Interviewer: The target is an integrating conjugative element protein from Pseudomonadota, with this sequence: MLVITDSRHPVKTMGGERLIELDEAYRIEAELSAELPAEPEQATVLVKRRLNSGGTDLQRRIASAYQGVTDAWSLGITSIPAVVVDQRYVVYGEPDVARAVARIEQHRRAQP

The starting minibinder is: NPPTTAERRFPDLSRLMPTPAAGRREIGFMRRRAARMGSPTAQRLRRQFEFFFLLLQIFREQDRRAAQ

In silico complex, binder last:
Amino acid sequence: MLVITDSRHPVKTMGGERLIELDEAYRIEAELSAELPAEPEQATVLVKRRLNSGGTDLQRRIASAYQGVTDAWSLGITSIPAVVVDQRYVVYGEPDVARAVARIEQHRRAQP
Amino acid sequence: NPPTTAERRFPDLSRLMPTPAAGRREIGFMRRRAARMGSPTAQRLRRQFEFFFLLLQIFREQDRRAAQ
Repeated sequence: MLVITDSRHPVKTMGGERLIELDEAYRIEAELSAELPAEPEQATVLVKRRLNSGGTDLQRRIASAYQGVTDAWSLGITSIPAVVVDQRYVVYGEPDVARAVARIEQHRRAQP
Repeated sequence: NPPTTAERRFPDLSRLMPTPAAGRREIGFMRRRAARMGSPTAQRLRRQFEFFFLLLQIFREQDRRAAQ
């Protein structure tokens, strides 16, 4: 079970869900892009330097955030908060994860 | 599973990358799809993917040089 949200859309978790917090991707971008020079090649050099300085901890943050963004995109997420079950059923705009799951379960039982 | 992930080195970021050509094709698809959907969330995801794709190309270049 997967929940996609950000800090502007707090969710009531039920436990056991994977949480994708889209603010993390934004924070990483902000950290690496802060005060970059206008020249693209100079900006790239500085970004490379920041990436190296962050070590394995930064690499873990990037890989996790990237995986979260690609997972949300692959599922066709169009709004947050989103609760996804079985990579197939989605409830949007329900910040209570247990209620979203209950709605999905009701929908599944009603299907032939 | 997360416990298994904790015992290994963080996955080589170059393994997460598509080839540069495949990544550019995916960005093209994402731009067209996000434009058709008109969703602010879809545009946010597209922009974040483009940024991370650029970062991962930097890691891929570094790994390629180290392997030579």

Every structure and outcome here is computed, with no experimental confirmation.

Does F51L in the binder strengthen or weaken the predicted complex?

Designer: It weakens it greatly in the prediction. The binder's F51, on helix 4, rests against the target's E29 and L32. With leucine there, the binder cannot be placed reliably. Leucine is still hydrophobic, so the ring's size or flat shape probably matters. The starting design remains the running best.

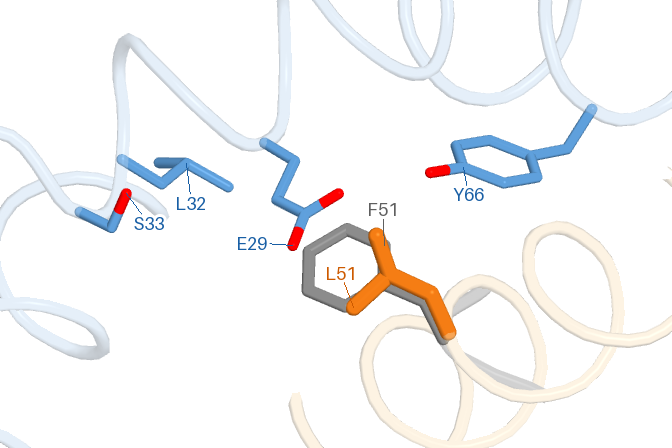
F51L is shown near the target's E29, L32, S33 and Y66, with the old side chain gray, the new one orange and target residues blue. Each close-up shows one of several predicted models, with close polar atoms joined by dashes; some don't hold up in repeat predictions, and the text doesn't count them.

Interviewer: Would the L16V variant be expected to bind better or worse than the running best?

Designer: Worse. The binder's L16, on helix 2, touches the target's Y66, and the valine variant has no dependable binding position. Valine is shorter and branches next to the backbone, so it may both reach the tyrosine poorly and suit the helix less well.

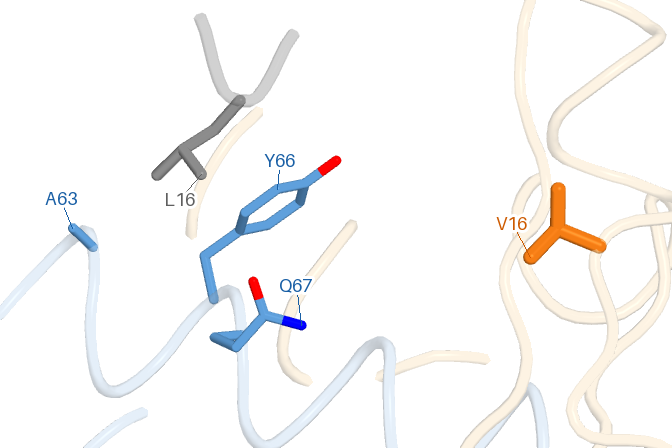
L16V is laid onto the earlier design's pose, near the target's A63, Y66 and Q67.

Interviewer: Would L16P be a step backward?

Designer: Yes, predicted binding worsens sharply. The leucine that met the target's Y66 is gone again, and the pose is uncertain. Proline also lacks the backbone NH needed for helical hydrogen bonding, which could explain why it costs more than valine.

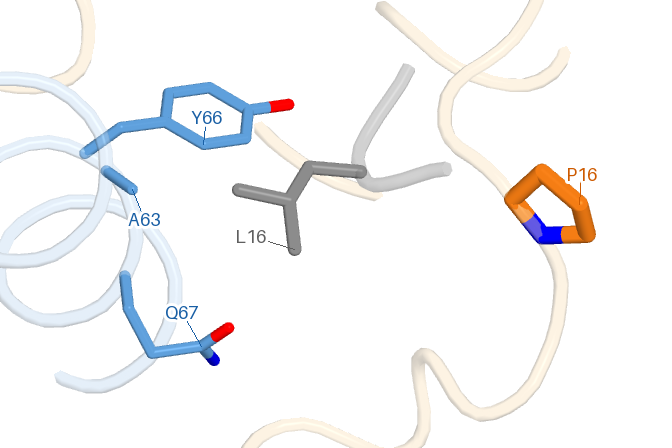
L16P is overlaid on the earlier pose, beside the target's A63, Y66 and Q67.

Interviewer: Choose one label for L13I+L16R: beneficial, detrimental or neutral.

Designer: Detrimental, as modelled. On the binder's helix 2, L13 has no consistent target partner, while L16 lies against the target's Y66. The variant yields no trustworthy pose. A charged arginine may be a poor substitute for that hydrophobic contact, in line with the other losses at position 16, but L13I could also contribute.

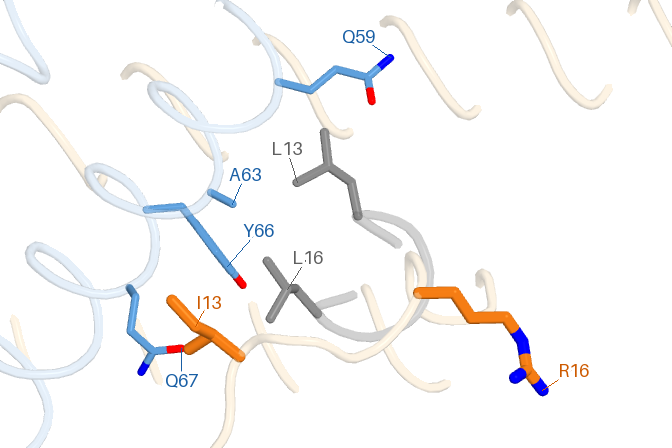
L13I+L16R is laid onto the earlier pose, with the target's Q59, A63, Y66 and Q67.

Interviewer: Does M30F strengthen or weaken the complex?

Designer: It is predicted to weaken it. The binder's M30, on helix 3, leans against the target's W73, and with phenylalanine the binder's placement becomes unclear. Aromatic rings can pair well, but flexible methionine may fit around this tryptophan in a way a rigid ring cannot.

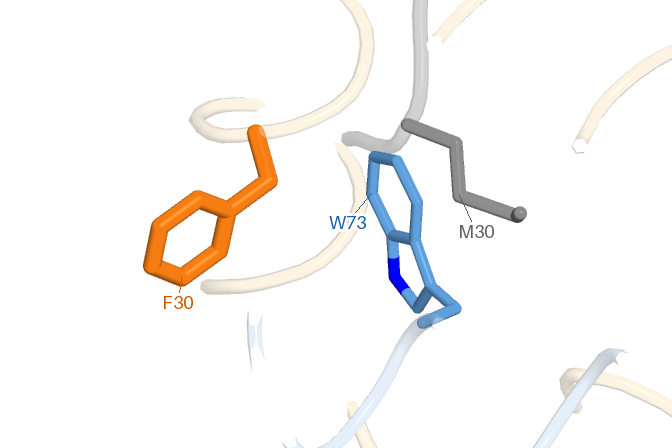
M30F is overlaid on the earlier pose, next to the target's W73.

Interviewer: Would the S39N variant bind better or worse than the running best?

Designer: Worse, by the prediction. The binder's S39 sits in the loop between helices 3 and 4, touching the target's T78 and hydrogen bonding to its backbone. No reliable arrangement emerges with asparagine. It can form hydrogen bonds too, but is perhaps too long for this one.

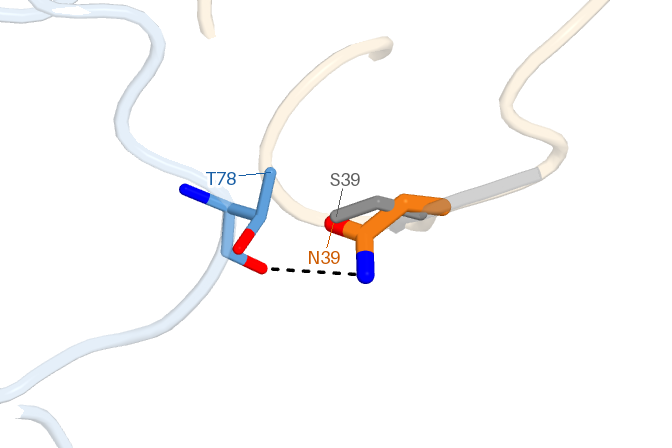
S39N is shown beside the target's T78.

Interviewer: Would A34V set the binder back?

Designer: Yes, computed binding is far worse. The binder's A34, on helix 3, only grazes the target's W73, and the valine variant cannot be positioned with confidence. So slight a contact does not explain the loss. Valine's extra bulk might crowd the tryptophan or disturb the binder's own fold.

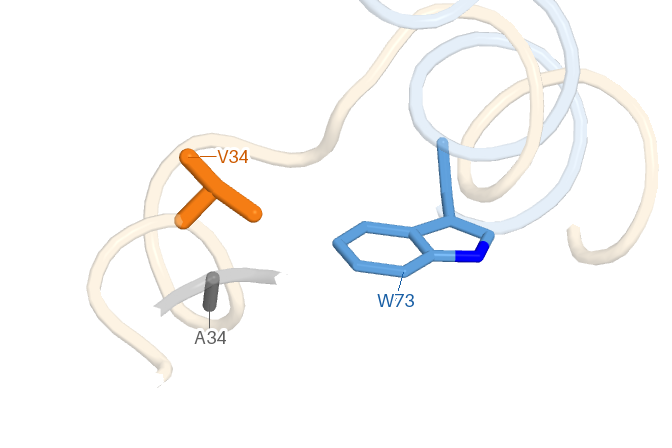
A34V is laid onto the earlier pose, near the target's W73.

Interviewer: Is R9L beneficial, detrimental or neutral?

Designer: Strongly beneficial in the prediction, and it becomes the running best. The binder's R9, on helix 1, has no lasting target contact, whereas L9 settles against the target's Q59. The pose shifts: the binder's R8 now hydrogen bonds to that glutamine, and its F10 meets the target's I62 and Y66. Meanwhile, the binder's M37, F52 and F59 lose touch with the target's T78, I62 and Q59, respectively. An uncharged, hydrophobic side chain seems to let helix 1 and the following loop join the interface.

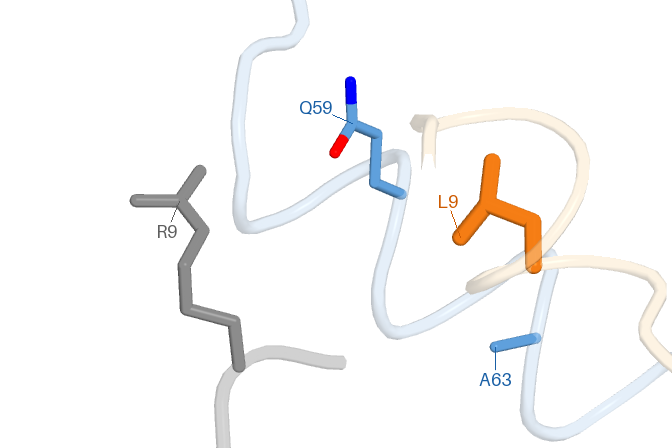
R9L is shown with the old binder laid onto the new pose, near the target's Q59 and A63.

Interviewer: With R9L carried forward, does F49Q strengthen or weaken the complex?

Designer: It greatly weakens the modelled complex. The binder's F49, on helix 4, covers the target's V69, T70 and W73. Glutamine keeps the tryptophan contact and hydrogen bonds to the threonine, but leaves the valine. The binder also shifts. Its L45 reaches the target's I77, but its R8 loses the bond to the target's Q59, and its F10 and D12 lose contacts with the target's Y66. A new hydrogen bond apparently cannot repay the lost hydrophobic fit.

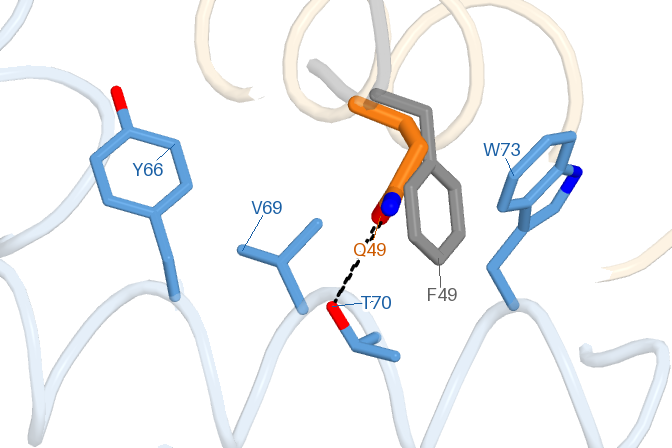
F49Q is shown among the target's Y66, V69, T70 and W73.

Interviewer: Would the F49H variant bind better or worse than the running best?

Designer: It is expected to bind far worse. Histidine still touches the target's T70 and W73, but also misses V69. The pose moves, bringing the binder's L45 to the target's I77 while its L13 and M30 part from the target's Y66 and W73, respectively. Keeping a ring seems insufficient: both polar replacements give up the valine, suggesting that this spot needs a nonpolar side chain.

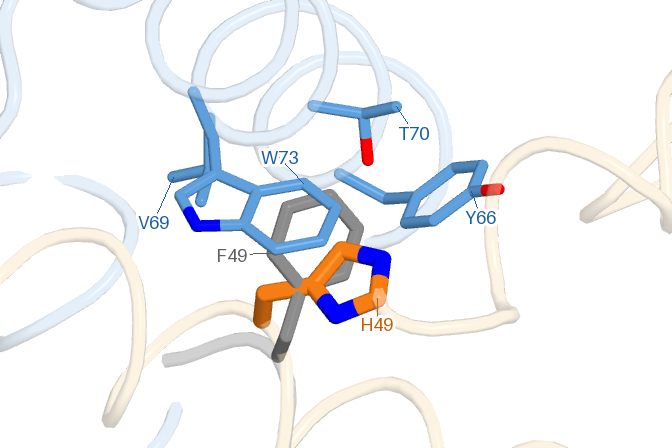
F49H is shown with the target's Y66, V69, T70 and W73.

Interviewer: Would F52A be a step backward?

Designer: No, it is a predicted step forward and joins the running best. The binder's F52, on helix 4, contacts the target's A65, Y66 and V69, while alanine touches only Y66. Helix 2 changes partners too. The binder's D12 and L13 give up their contacts with that tyrosine, including backbone hydrogen bonds. D12 instead hydrogen bonds to the target's Q67, despite nearing the like charge of its D71, and L13 meets the target's T70. Removing the ring may let the two surfaces sit together more comfortably.

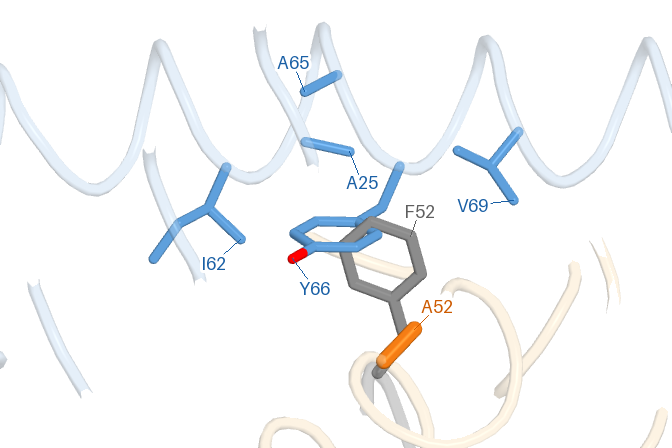
F52A is shown amid the target's A25, I62, A65, Y66 and V69.

Interviewer: Which label fits M30I+R33N: beneficial, detrimental or neutral?

Designer: Severely detrimental, as computed. Both original residues, on the binder's helix 3, lie against the target's W73. I30 still does, but N33 has no stable partner. The binder's L13 also loses the target's T70, and its L45 trades the target's V69 for I77. Arginine's long, positively charged side chain suits a tryptophan ring, so shortening it plausibly hurts, though the substitutions cannot be judged separately.

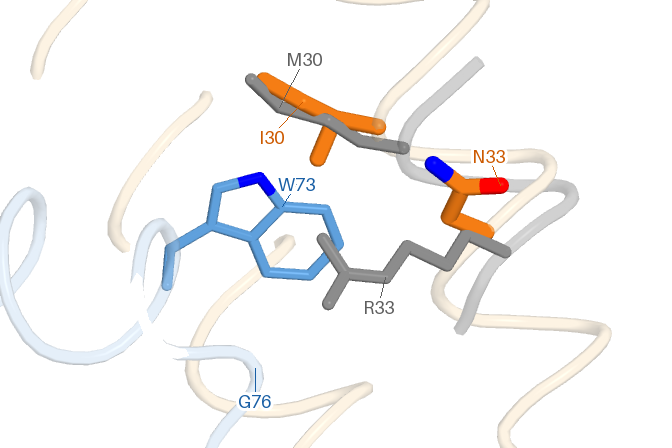
M30I+R33N is shown near the target's W73 and G76.

Interviewer: Does L9I+L45A strengthen or weaken the complex?

Designer: The predicted complex is much weaker. The binder's L9 touches the target's Q59, and its L45, on helix 4, nestles among the target's L22, V69, A72 and W73. The variant has no well-defined pose. Alanine would probably leave that hydrophobic patch underfilled, but isoleucine's different branching at position 9 may share the blame.

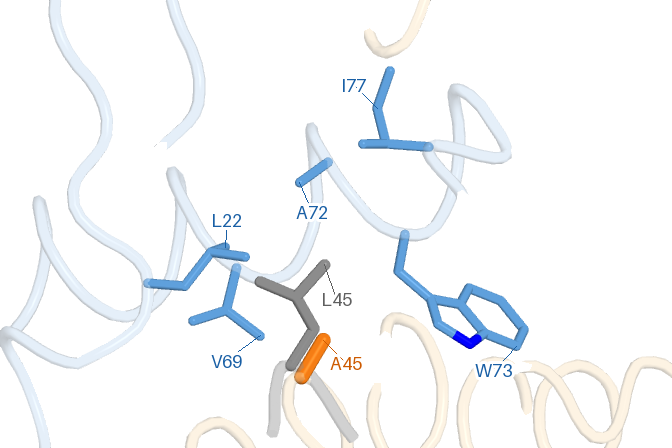
L45A is shown among the target's L22, V69, A72, W73 and I77.

Interviewer: Would the R46V+F49I variant bind better or worse than the running best?

Designer: Better in the prediction, so both substitutions are carried forward. On the binder's helix 4, V46 touches the target's W73, as the arginine does. I49 retains the target's V69 and W73 but gives up T70. The binder's L13 and L55 also lose their packing against the target's T70 and Y66, respectively. Unlike glutamine and histidine, isoleucine is nonpolar and keeps the valine contact, which may be why it is tolerated. The contacts do not explain the gain itself, and neither substitution can take sole credit.

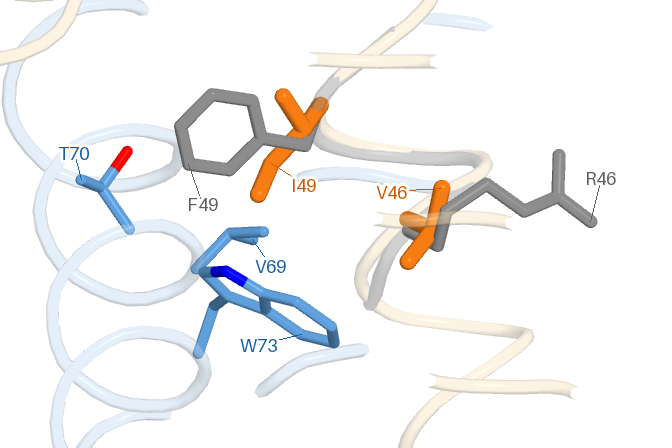
R46V+F49I is shown beside the target's V69, T70 and W73.

Interviewer: Would Q62Y be a step backward?

Designer: No, predicted binding more or less stands still, and the running best keeps glutamine. The binder's Q62, on helix 4, just brushes the target's K48 and N52. Tyrosine lies against that lysine and hydrogen bonds to its backbone. These additions bring no clear benefit, perhaps because they sit at the edge of the interface.

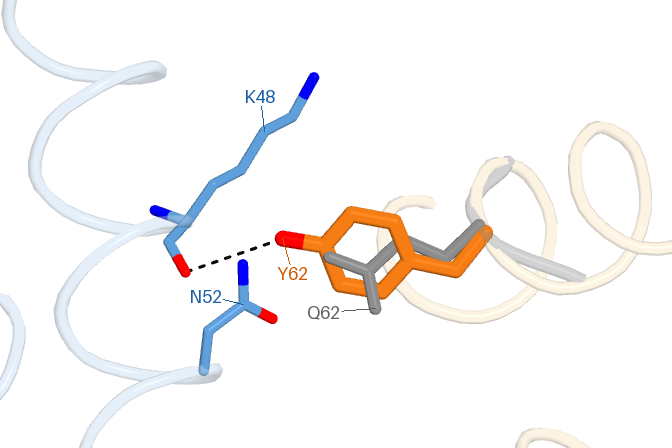
Q62Y is shown near the target's K48 and N52.

Interviewer: Would you label F10Y+L13V beneficial, detrimental or neutral?

Designer: Highly detrimental to modelled binding, so neither is kept. In the binder's loop after helix 1, Y10 meets the target's I62 and Y66 just as F10 does. On helix 2, V13 skims the target's T70, like L13. The unchanged contacts leave the loss unexplained. A poorly accommodated hydroxyl and valine's weaker preference for helices are both possibilities.

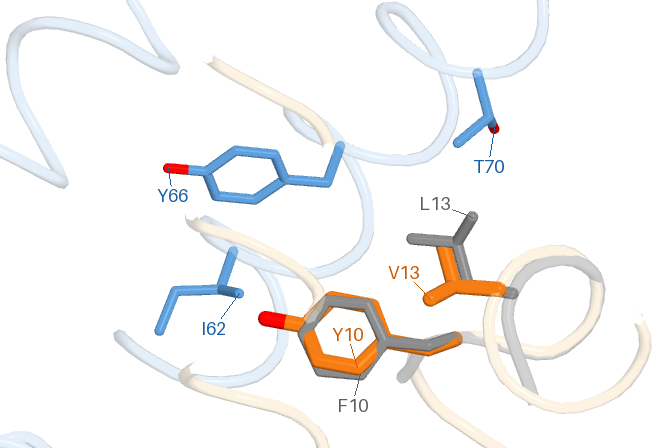
F10Y+L13V is shown with the target's I62, Y66 and T70.

Interviewer: Which design is best overall?

Designer: The one carrying R9L+R46V+F49I+F52A. It is predicted to bind far better than the start, with a confidently modelled interface. Its sequence is: NPPTTAERLFPDLSRLMPTPAAGRREIGFMRRRAARMGSPTAQRLVRQIEFAFLLLQIFREQDRRAAQ

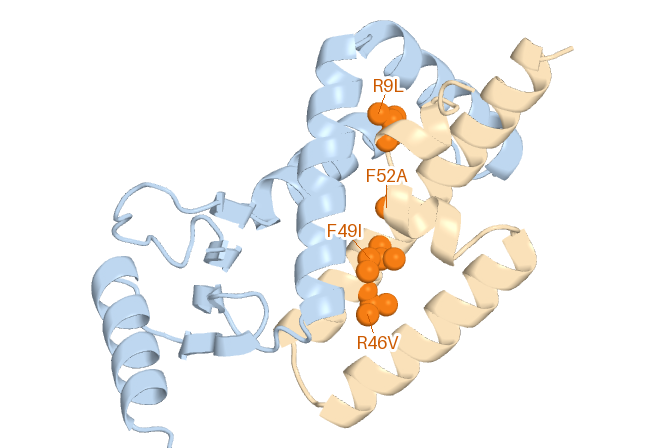
The whole final complex is shown with the target pale blue, the binder pale orange and the side chains that differ from the start as orange spheres.

Interviewer: What does this target want from a binder?

Designer: The predictions favor a largely hydrophobic face on helix 4. The binder's L45 and I49 cover the target's V69 and W73, with V46 alongside. Its F51 meets the target's E29 and L32, and its L55, I58 and F59 gather around the target's L51. Size appears to matter locally: binder position 51 prefers phenylalanine to leucine, while position 52 prefers alanine to phenylalanine.

Around that face, they favor the binder's flexible M30, long R33 and small A34 against the target's W73, plus L9 at the target's Q59 and F10 at its I62 and Y66. Polar contacts complete the site. The binder's R44 forms salt bridges with the target's D6 and D23, its S39 and Q48 hydrogen bond to the target's backbone, and its R8 and D12 bond to the target's Q59 and Q67, respectively.

In the binder, the predictions disfavor polar side chains at 49, added bulk at 30, 34 or 39, and replacing L16, especially with proline. Shortening R33 or L45 and altering F10 or L13 also look risky, though that evidence comes only from paired substitutions.